# Side-chain edits in a minibinder against a bacterial thermonuclease family protein

The site on the target, a bacterial thermonuclease family protein, posed a mixed chemical problem. A helical surface rich in alanine and other nonpolar residues lay among aromatic rings and charged groups, so a binder had to cover greasy patches while accommodating their polar neighbours. All structures and outcomes here were computed predictions, unverified by experiment.

Target sequence: LTGDSWSADAVTYRLYGVQACLRGTSFTNGHGLKRDCGEASLAMLVALTRDLRPQCYNAVEVPQTRTIFVFCAAIPTTGAGAGSRIDLGTALIATGFAFASLKPDGQPVHPPYWVAQEIAAQSKAGLWAFADLPDPNAIILKT

Starting 70-residue minibinder: NISLEELKKLSDLSDKQWKEFIKYIKEFQKKNGSGSSAIFLIKLAKKFKLSPDVLIDFLKFFLDEDKIKF

Modelled complex:
């Protein structure tokens, strides 16, 4: 569905504390072309999920909307990163393709993800390399 | 659907850099079987200083095993 969610068996799974870039917002690449920011986040989620095949566990269940918030992690057996535990949310945020979710008061939902985001932002990782990055937390909090 | 030649053009890599880039991918696939790891591609893009939006195009291209094999 998005760079922080997917569906299975009529249930929506969302990564707890992770906010993907919003579909319909854009950034401008080095050649002046606008690219959809939500699609960039989604592509990275799909790539990491296929690569890592993570196991997920429930953090929060919201039956009213058929939504389960999860943490997902893997220990890859092959490829780059083999043998090390990789948290999916951390990987997305640290590579600069997702953001740490904020509560309405502006505090992070999951503080370790906020730390990962600050490191990614300071190093201009991933989407942070683009000056007009459409920060989803700023957009969401305005409304 | 982007072709491999279009990816090369978007990457701004020289012919020499492109050949090295493809060589690393082929060596990874040989060692680890078919397909490319997303983590491997992220590291390789950093090594060759590819733009992050180009990395996304590469991820879409190389992780679609039905479209490309070397």
């Amino acid at each position: 569905l998005t760079g922080d969610s997917w569906s299975a068996d009529a249930v929506t799974y969302r990564l707890y504390g992770v906010q993907a870039c919003l579909r319909g917002t854009s950034f401008t690449n080095g050649h002046g072309l606008k690219r959809d920011c939500g699609e960039a986040s989604l592509a990275m989620l799909v790539a990491l999920t296929r690569d890592l095949r993570p196991q997920c566990y429930n953090a929060v269940e919201v039956p009213q909307t058929r939504t389960i918030f999860v943490f997902c992690a893997a220990i890859p057996t092959t490829g780059a990163g083999a043998g090390s535990r990789i948290d999916l949310g951390t990987a997305l945020i640290a590579t600069g393709f997702a953001f740490a979710s904020l509560k309405p008061d502006g505090q992070p939902v999951h503080p370790p993800y906020w730390v990962a985001q600050e490191i990614a932002a300071q190093s201009k990782a991933g989407l942070w390399a683009f000056a007009d990055l459409p920060d989803p937390n700023a957009i969401i909090l305005k409304t | 659907n982007i072709s491999l030649e279009e990816l090369k053009k978007l990457s701004d890599l020289s012919d020499k850099q492109w050949k090295e880039f493809i060589k690393y991918i082929k060596e990874f696939q040989k060692k680890n079987g078919s397909g490319s790891s997303a983590i491997f591609l992220i590291k390789l893009a950093k090594k060759f200083k590819l733009s992050p939006d180009v990395l996304i195009d590469f991820l879409k291209f190389f992780l679609d095993e039905d479209k490309i094999k070397f």

Each variant was built on the best design so far, called the baseline. Edited residues belonged to the binder, and their contact partners to the target.

## Variant 1

The edit put phenylalanine in place of Ile39, which rested against target Ala80 from helix 3. This variant was predicted to bind about as strongly as the baseline and was not retained. The ring reached target Leu48, Leu52, Ile86 and Ala91, but broader contact brought no evident benefit.

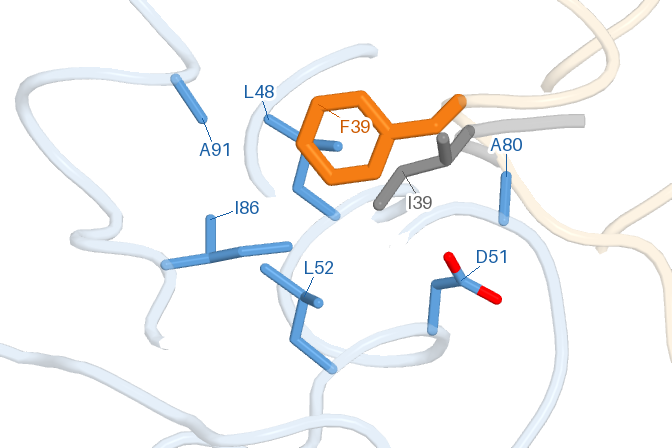
Phenylalanine (orange) in place of Ile39 (gray), with target residues including Leu48, Ala80 and Ile86 in blue. Throughout, dashed lines are the polar contacts of just the one model drawn; the discussion ignores those that don't recur across predictions.

## Variant 2

Lysine in place of Ile2 and proline in place of Ser36 changed two loop residues without lasting target contacts. The modelled grip tightened, and both edits were kept. Pro36 grazed target Arg50, while Lys2 sat near the like-charged target Arg35. Proline may have stiffened its loop, although the edits were not separated.

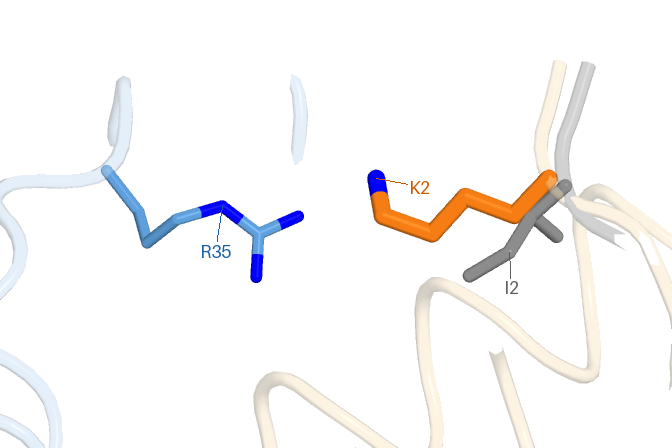
Lysine in place of Ile2, with target Arg35.

## Variant 3

Helix 4 received tyrosine in place of Phe61 and glutamine in place of Glu65, neither of which had steadily touched the target. The variant was expected to come out ahead if tested, and became the baseline. The new side chains also lacked partners, leaving the cause unclear, though binder Ile68 now met target Arg50 and binder Phe70 met target Leu42.

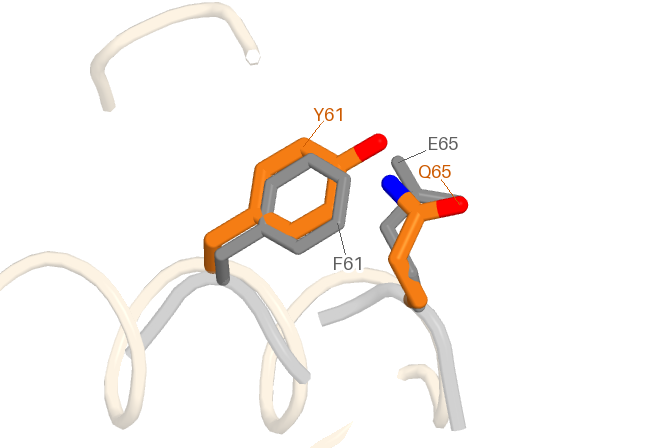
Glutamine in place of Glu65 and tyrosine in place of Phe61, with no target residue near enough to draw.

## Variant 4

The binder was altered by arginine in place of Ala38 and serine in place of Asp66. Ala38, in helix 3, had nestled against target Ala47 and Leu48, its backbone hydrogen-bonded to Asp51; Asp66, in helix 4, had paired with target Arg50. The predicted grip was greatly loosened, and both edits were discarded. No reliable bound arrangement emerged; crowding by arginine or loss of the salt bridge could have been responsible.

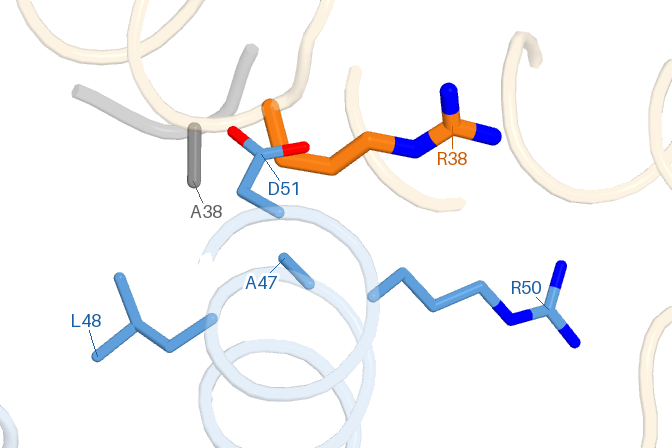
Arginine in place of Ala38, with target Ala47, Leu48, Arg50 and Asp51.

## Variant 5

Helix 4 took aspartate in place of Pro52 and glutamate in place of Lys60. Proline had contacted target Gly126, Ala129 and Phe130, while lysine had touched target Ala43 and paired with Glu39. Compared with the baseline, the variant showed a large loss of predicted affinity and was dropped. Its placement was uncertain, but burying aspartate or setting glutamate against target Glu39 was plausibly costly.

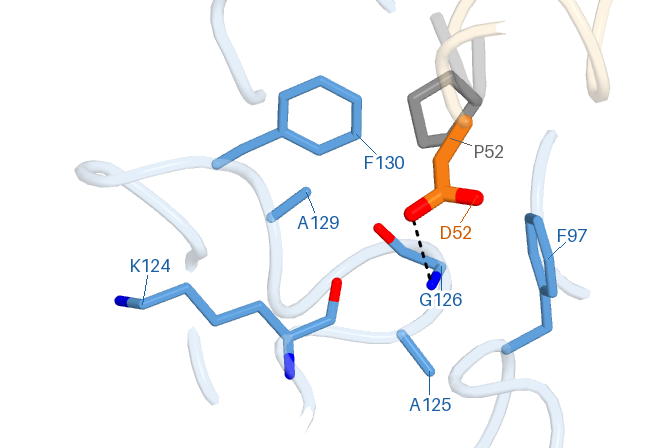
Aspartate in place of Pro52, with target Gly126, Ala129 and Phe130.

## Variant 6

Glutamate in place of Asp53 was evaluated alone. This helix 4 aspartate had touched target Phe27 and Phe130, hydrogen-bonded to Asn29 and formed a salt bridge with Arg35. The variant was predicted to bind more weakly, so the baseline stood. Glutamate still touched target Phe27, Asn29 and Arg35 but made neither polar bond, suggesting that its extra methylene misplaced the carboxylate.

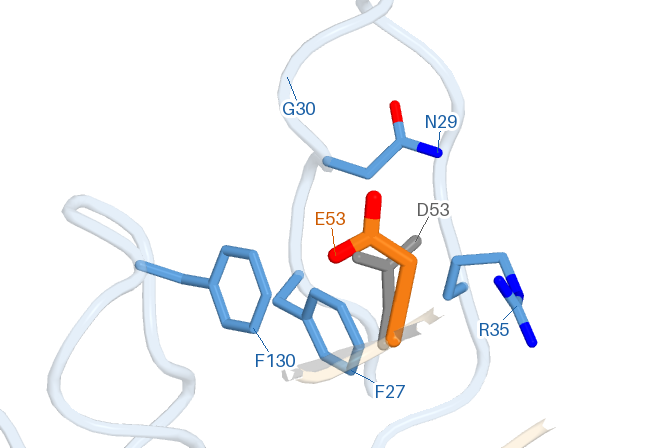
Glutamate in place of Asp53, with target Phe27, Asn29 and Arg35.

## Variant 7

The edits were leucine in place of Lys2 and phenylalanine in place of Lys60. Both lysines had lain near target Arg35, and Lys60 had also engaged target Glu39 and Ala43. The computed grip loosened sharply, and neither edit was kept. Leu2 found no partner, and Phe60 touched only target Ala43. The missing salt bridge to Glu39 probably outweighed any relief of repulsion.

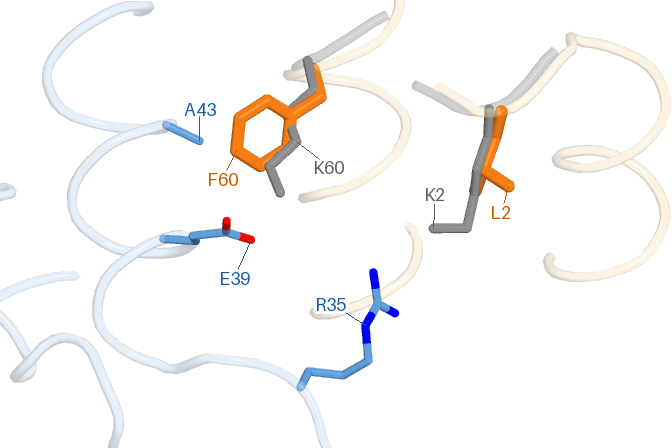
Phenylalanine in place of Lys60 and leucine in place of Lys2, with target Arg35, Glu39 and Ala43.

## Variant 8

This variant carried methionine in place of Leu59, phenylalanine in place of Leu63 and methionine in place of Phe70. The helix 4 leucines had covered target Met44, Val46, Ala47 and Arg50, and the terminal phenylalanine Leu42, Ala43 and Val46. The prediction placed it behind the baseline, which stayed. Met59 kept target Met44, but Phe63 lost Val46 and Met70 disengaged, suggesting poorer coverage of the nonpolar surface.

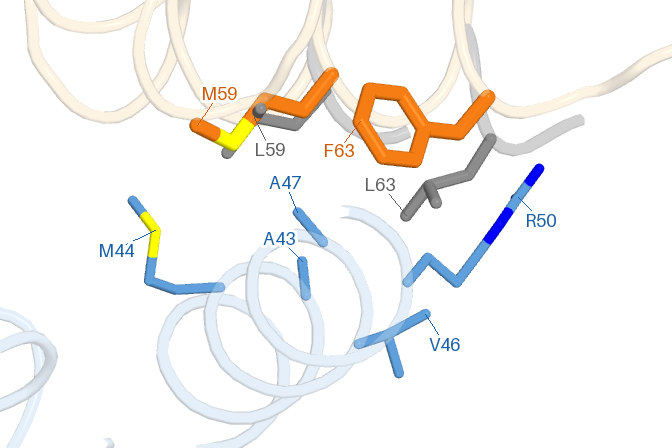
Phenylalanine in place of Leu63 and methionine in place of Leu59, with target Met44, Val46, Ala47 and Arg50.

## Variant 9

The binder was altered by glutamate in place of Asp57, a helix 4 salt-bridge partner of target Arg35, and lysine in place of Phe70, which covered target Leu42, Ala43 and Val46. Its modelled grip was thereby much loosened, and the edits were rejected. Neither new residue held a contact. Glutamate may have been too long, and lysine too polar for that patch.

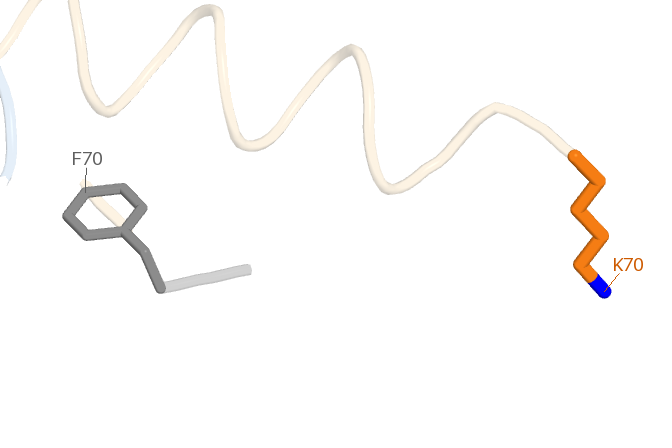
Lysine in place of Phe70, with the old binder overlaid on the new pose and no target residue near enough to draw.

## Variant 10

Glycine in place of Lys49, a loop residue without a steady partner, accompanied valine in place of Phe70, which lay on target Leu42, Ala43 and Val46. Relative to the baseline, predicted affinity rose, and both edits were carried forward. Gly49 made no lasting contact, while Val70 retained target Leu42 and Ala43. A smaller nonpolar group apparently sufficed, and glycine may have eased the loop's turn.

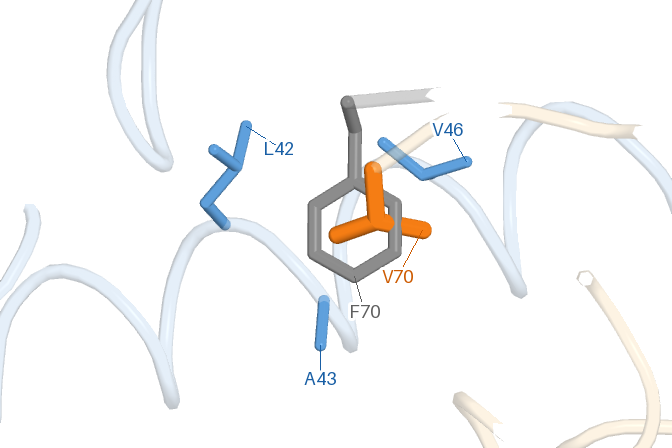
Valine in place of Phe70, with target Leu42, Ala43 and Val46.

## Variant 11

Valine in place of Ile42 shortened a helix 3 side chain that lay against target Met44 and Thr95. This variant was predicted to bind more strongly and became the baseline. Valine only brushed the same residues, so the contacts did not explain the gain.

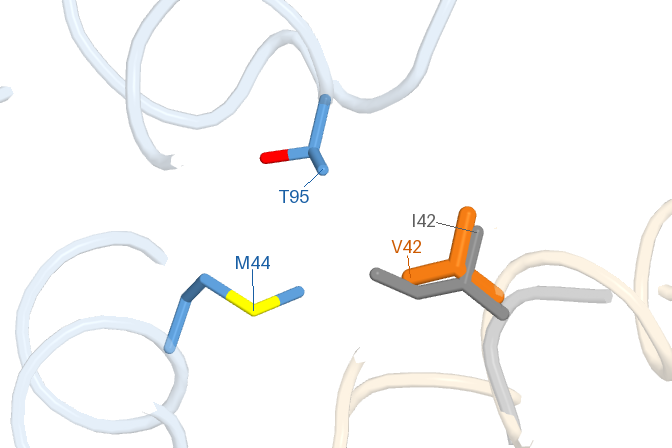
Valine in place of Ile42, with target Met44 and Thr95.

## Variant 12

The edits were glutamine in place of Asp53, which bonded to target Asn29 and Arg35, and tryptophan in place of Asp66, which paired with target Arg50. The predicted grip loosened greatly, and the baseline was unchanged. The binder could not be placed reliably, perhaps because both target arginines had lost an acidic partner.

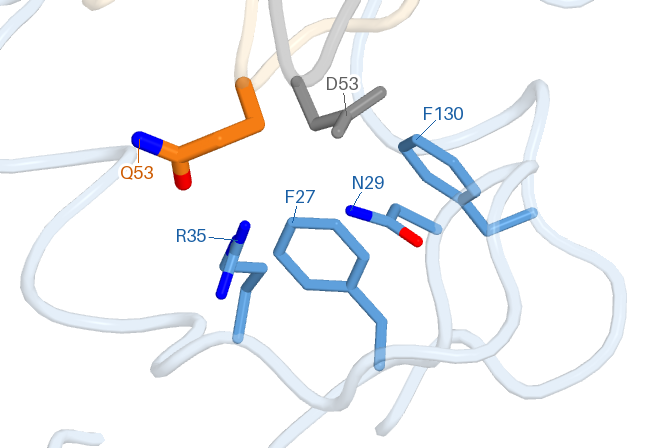
Glutamine in place of Asp53, with target Phe27, Asn29, Arg35 and Phe130.

## Variant 13

Arginine in place of Ser51, a loop residue skimming target Phe130, came with leucine in place of Pro52, which touched target Gly126, Ala129 and Phe130. The variant was expected to fall far behind the baseline and was set aside. Arg51 hydrogen-bonded to target His31, and Leu52 reached Phe27, Phe97 and Leu127. However, binder Asp53 lost its salt bridge to target Arg35, suggesting that the bulkier pair disturbed a more valuable neighbour.

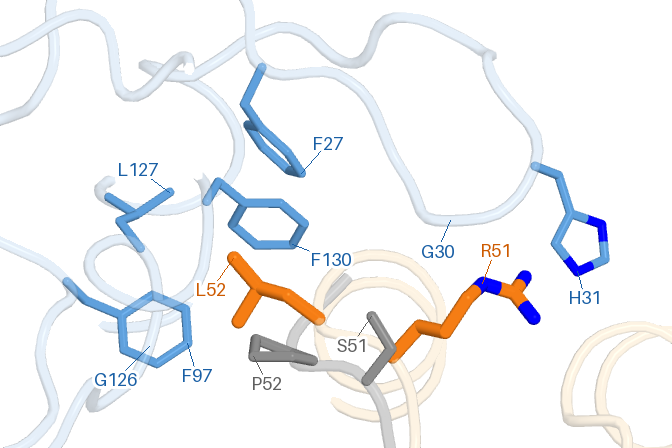
Leucine in place of Pro52 and arginine in place of Ser51, with target Phe27, His31, Phe97 and Phe130.

## Variant 14

The binder received threonine in place of Ile39, which touched target Leu48, and phenylalanine in place of Val70, which by now contacted target Leu42, Ala43 and Val46. Its computed grip was loosened, and neither edit was retained. Phe70 kept those partners, whereas Thr39 only grazed target Leu48 and Asp51. Reduced nonpolar contact at position 39 was one plausible cause, though the ring may also have contributed.

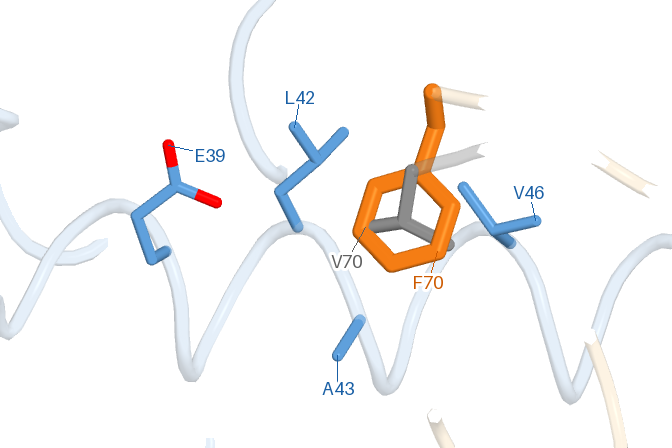
Phenylalanine in place of Val70, with target Leu42, Ala43 and Val46.

## Variant 15

This variant combined threonine in place of Gly35, tryptophan in place of Val42 and isoleucine in place of Leu59. The loop glycine had lacked a partner, valine had brushed target Met44 and Thr95, and leucine had rested on Met44. Against the baseline, it showed a gain in predicted affinity, and all three edits were kept. Thr35 hydrogen-bonded to target Arg50, Trp42 lay against target Thr95 and hydrogen-bonded to its backbone, and Ile59 retained Met44. The new bonds may have helped, but no edit was isolated.

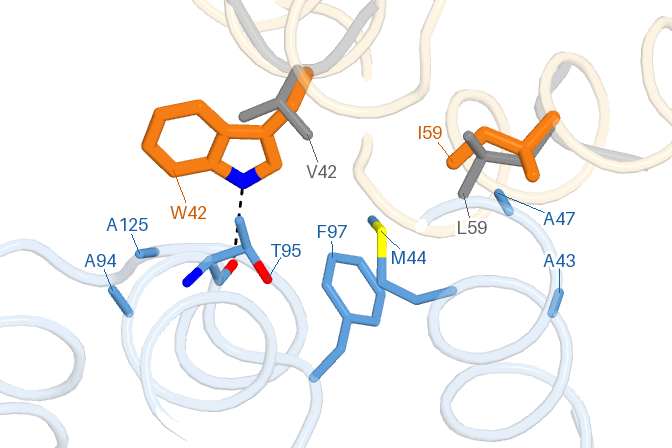
Tryptophan in place of Val42 and isoleucine in place of Leu59, with target Met44, Thr95 and Phe97.

## Variant 16

Helix 4 took glutamine in place of Asp57, which paired with target Arg35, and leucine in place of Phe62, which lightly touched target Arg50. The modelled grip loosened, and the baseline stood. Gln57 touched Arg35 without a salt bridge, and Leu62 had no steady partner. Losing the charge was a likely contributor.

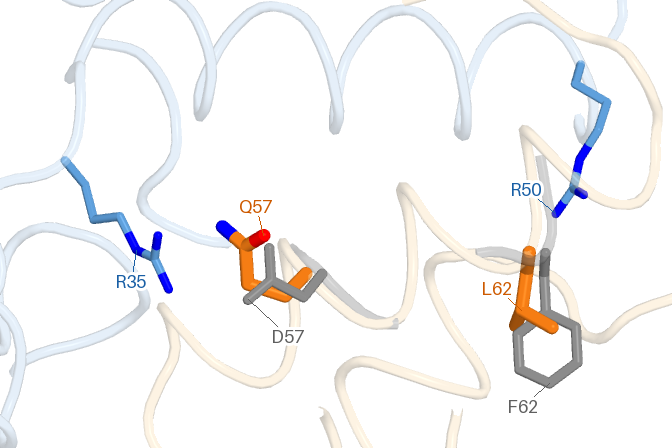
Glutamine in place of Asp57 and leucine in place of Phe62, with target Arg35 and Arg50.

## Variant 17

Methionine in place of Leu55 and valine in place of Leu63 also changed helix 4. The former leucine had met target Phe97, and the latter Val46, Ala47 and Arg50. The variant was expected to trail the baseline by a wide margin and was discarded. Met55 added target Met44, but Val63 lost Val46, and binder Ile68 and Val70 also shed contacts. The binder's tail may have been unseated.

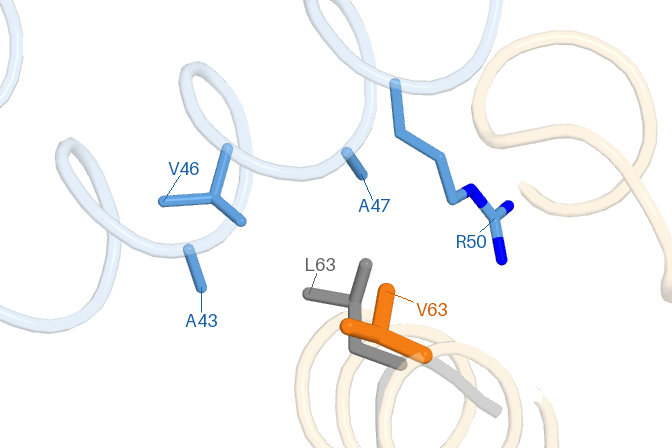
Valine in place of Leu63, with target Val46, Ala47 and Arg50.

## The resulting design

Variant 15 was the best overall, predicted to bind far better than the start through a confidently modelled interface. It carried the new residues Lys2, Thr35, Pro36, Trp42, Gly49, Ile59, Tyr61, Gln65 and Val70.

Final sequence: NKSLEELKKLSDLSDKQWKEFIKYIKEFQKKNGSTPSAIFLWKLAKKFGLSPDVLIDFIKYFLDQDKIKV

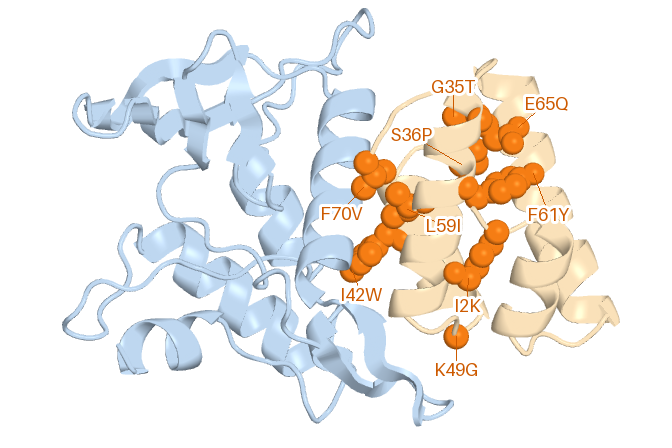
The final complex, with the target pale blue, the binder pale orange and side chains differing from the start as orange spheres.

## What the predictions favored

The predictions favored a nonpolar face, carried mainly by helix 4. Binder Pro52 sat against target Phe130, while binder Leu55, Ile56, Ile59, Leu63 and Val70 covered target Phe97 and the helix from Ala40 to Ala47. On helix 3, they favored a small residue at 38 and a nonpolar one at 39. Position 42 followed no simple size rule, accepting valine or a hydrogen-bonding tryptophan.

Around this face, the favored design paired binder Asp53 and Asp57 with target Arg35, binder Lys60 with target Glu39, and binder Asp66 and Thr35 with target Arg50. The preference for aspartate over glutamate at 53 was isolated, whereas most others were inferred from combined edits. The predictions argued against lengthening or neutralizing the paired acids, removing the positive charge at 60, placing charges at 38, 52 or 70, replacing Leu63, and adding bulk at the expense of a neighbouring salt bridge.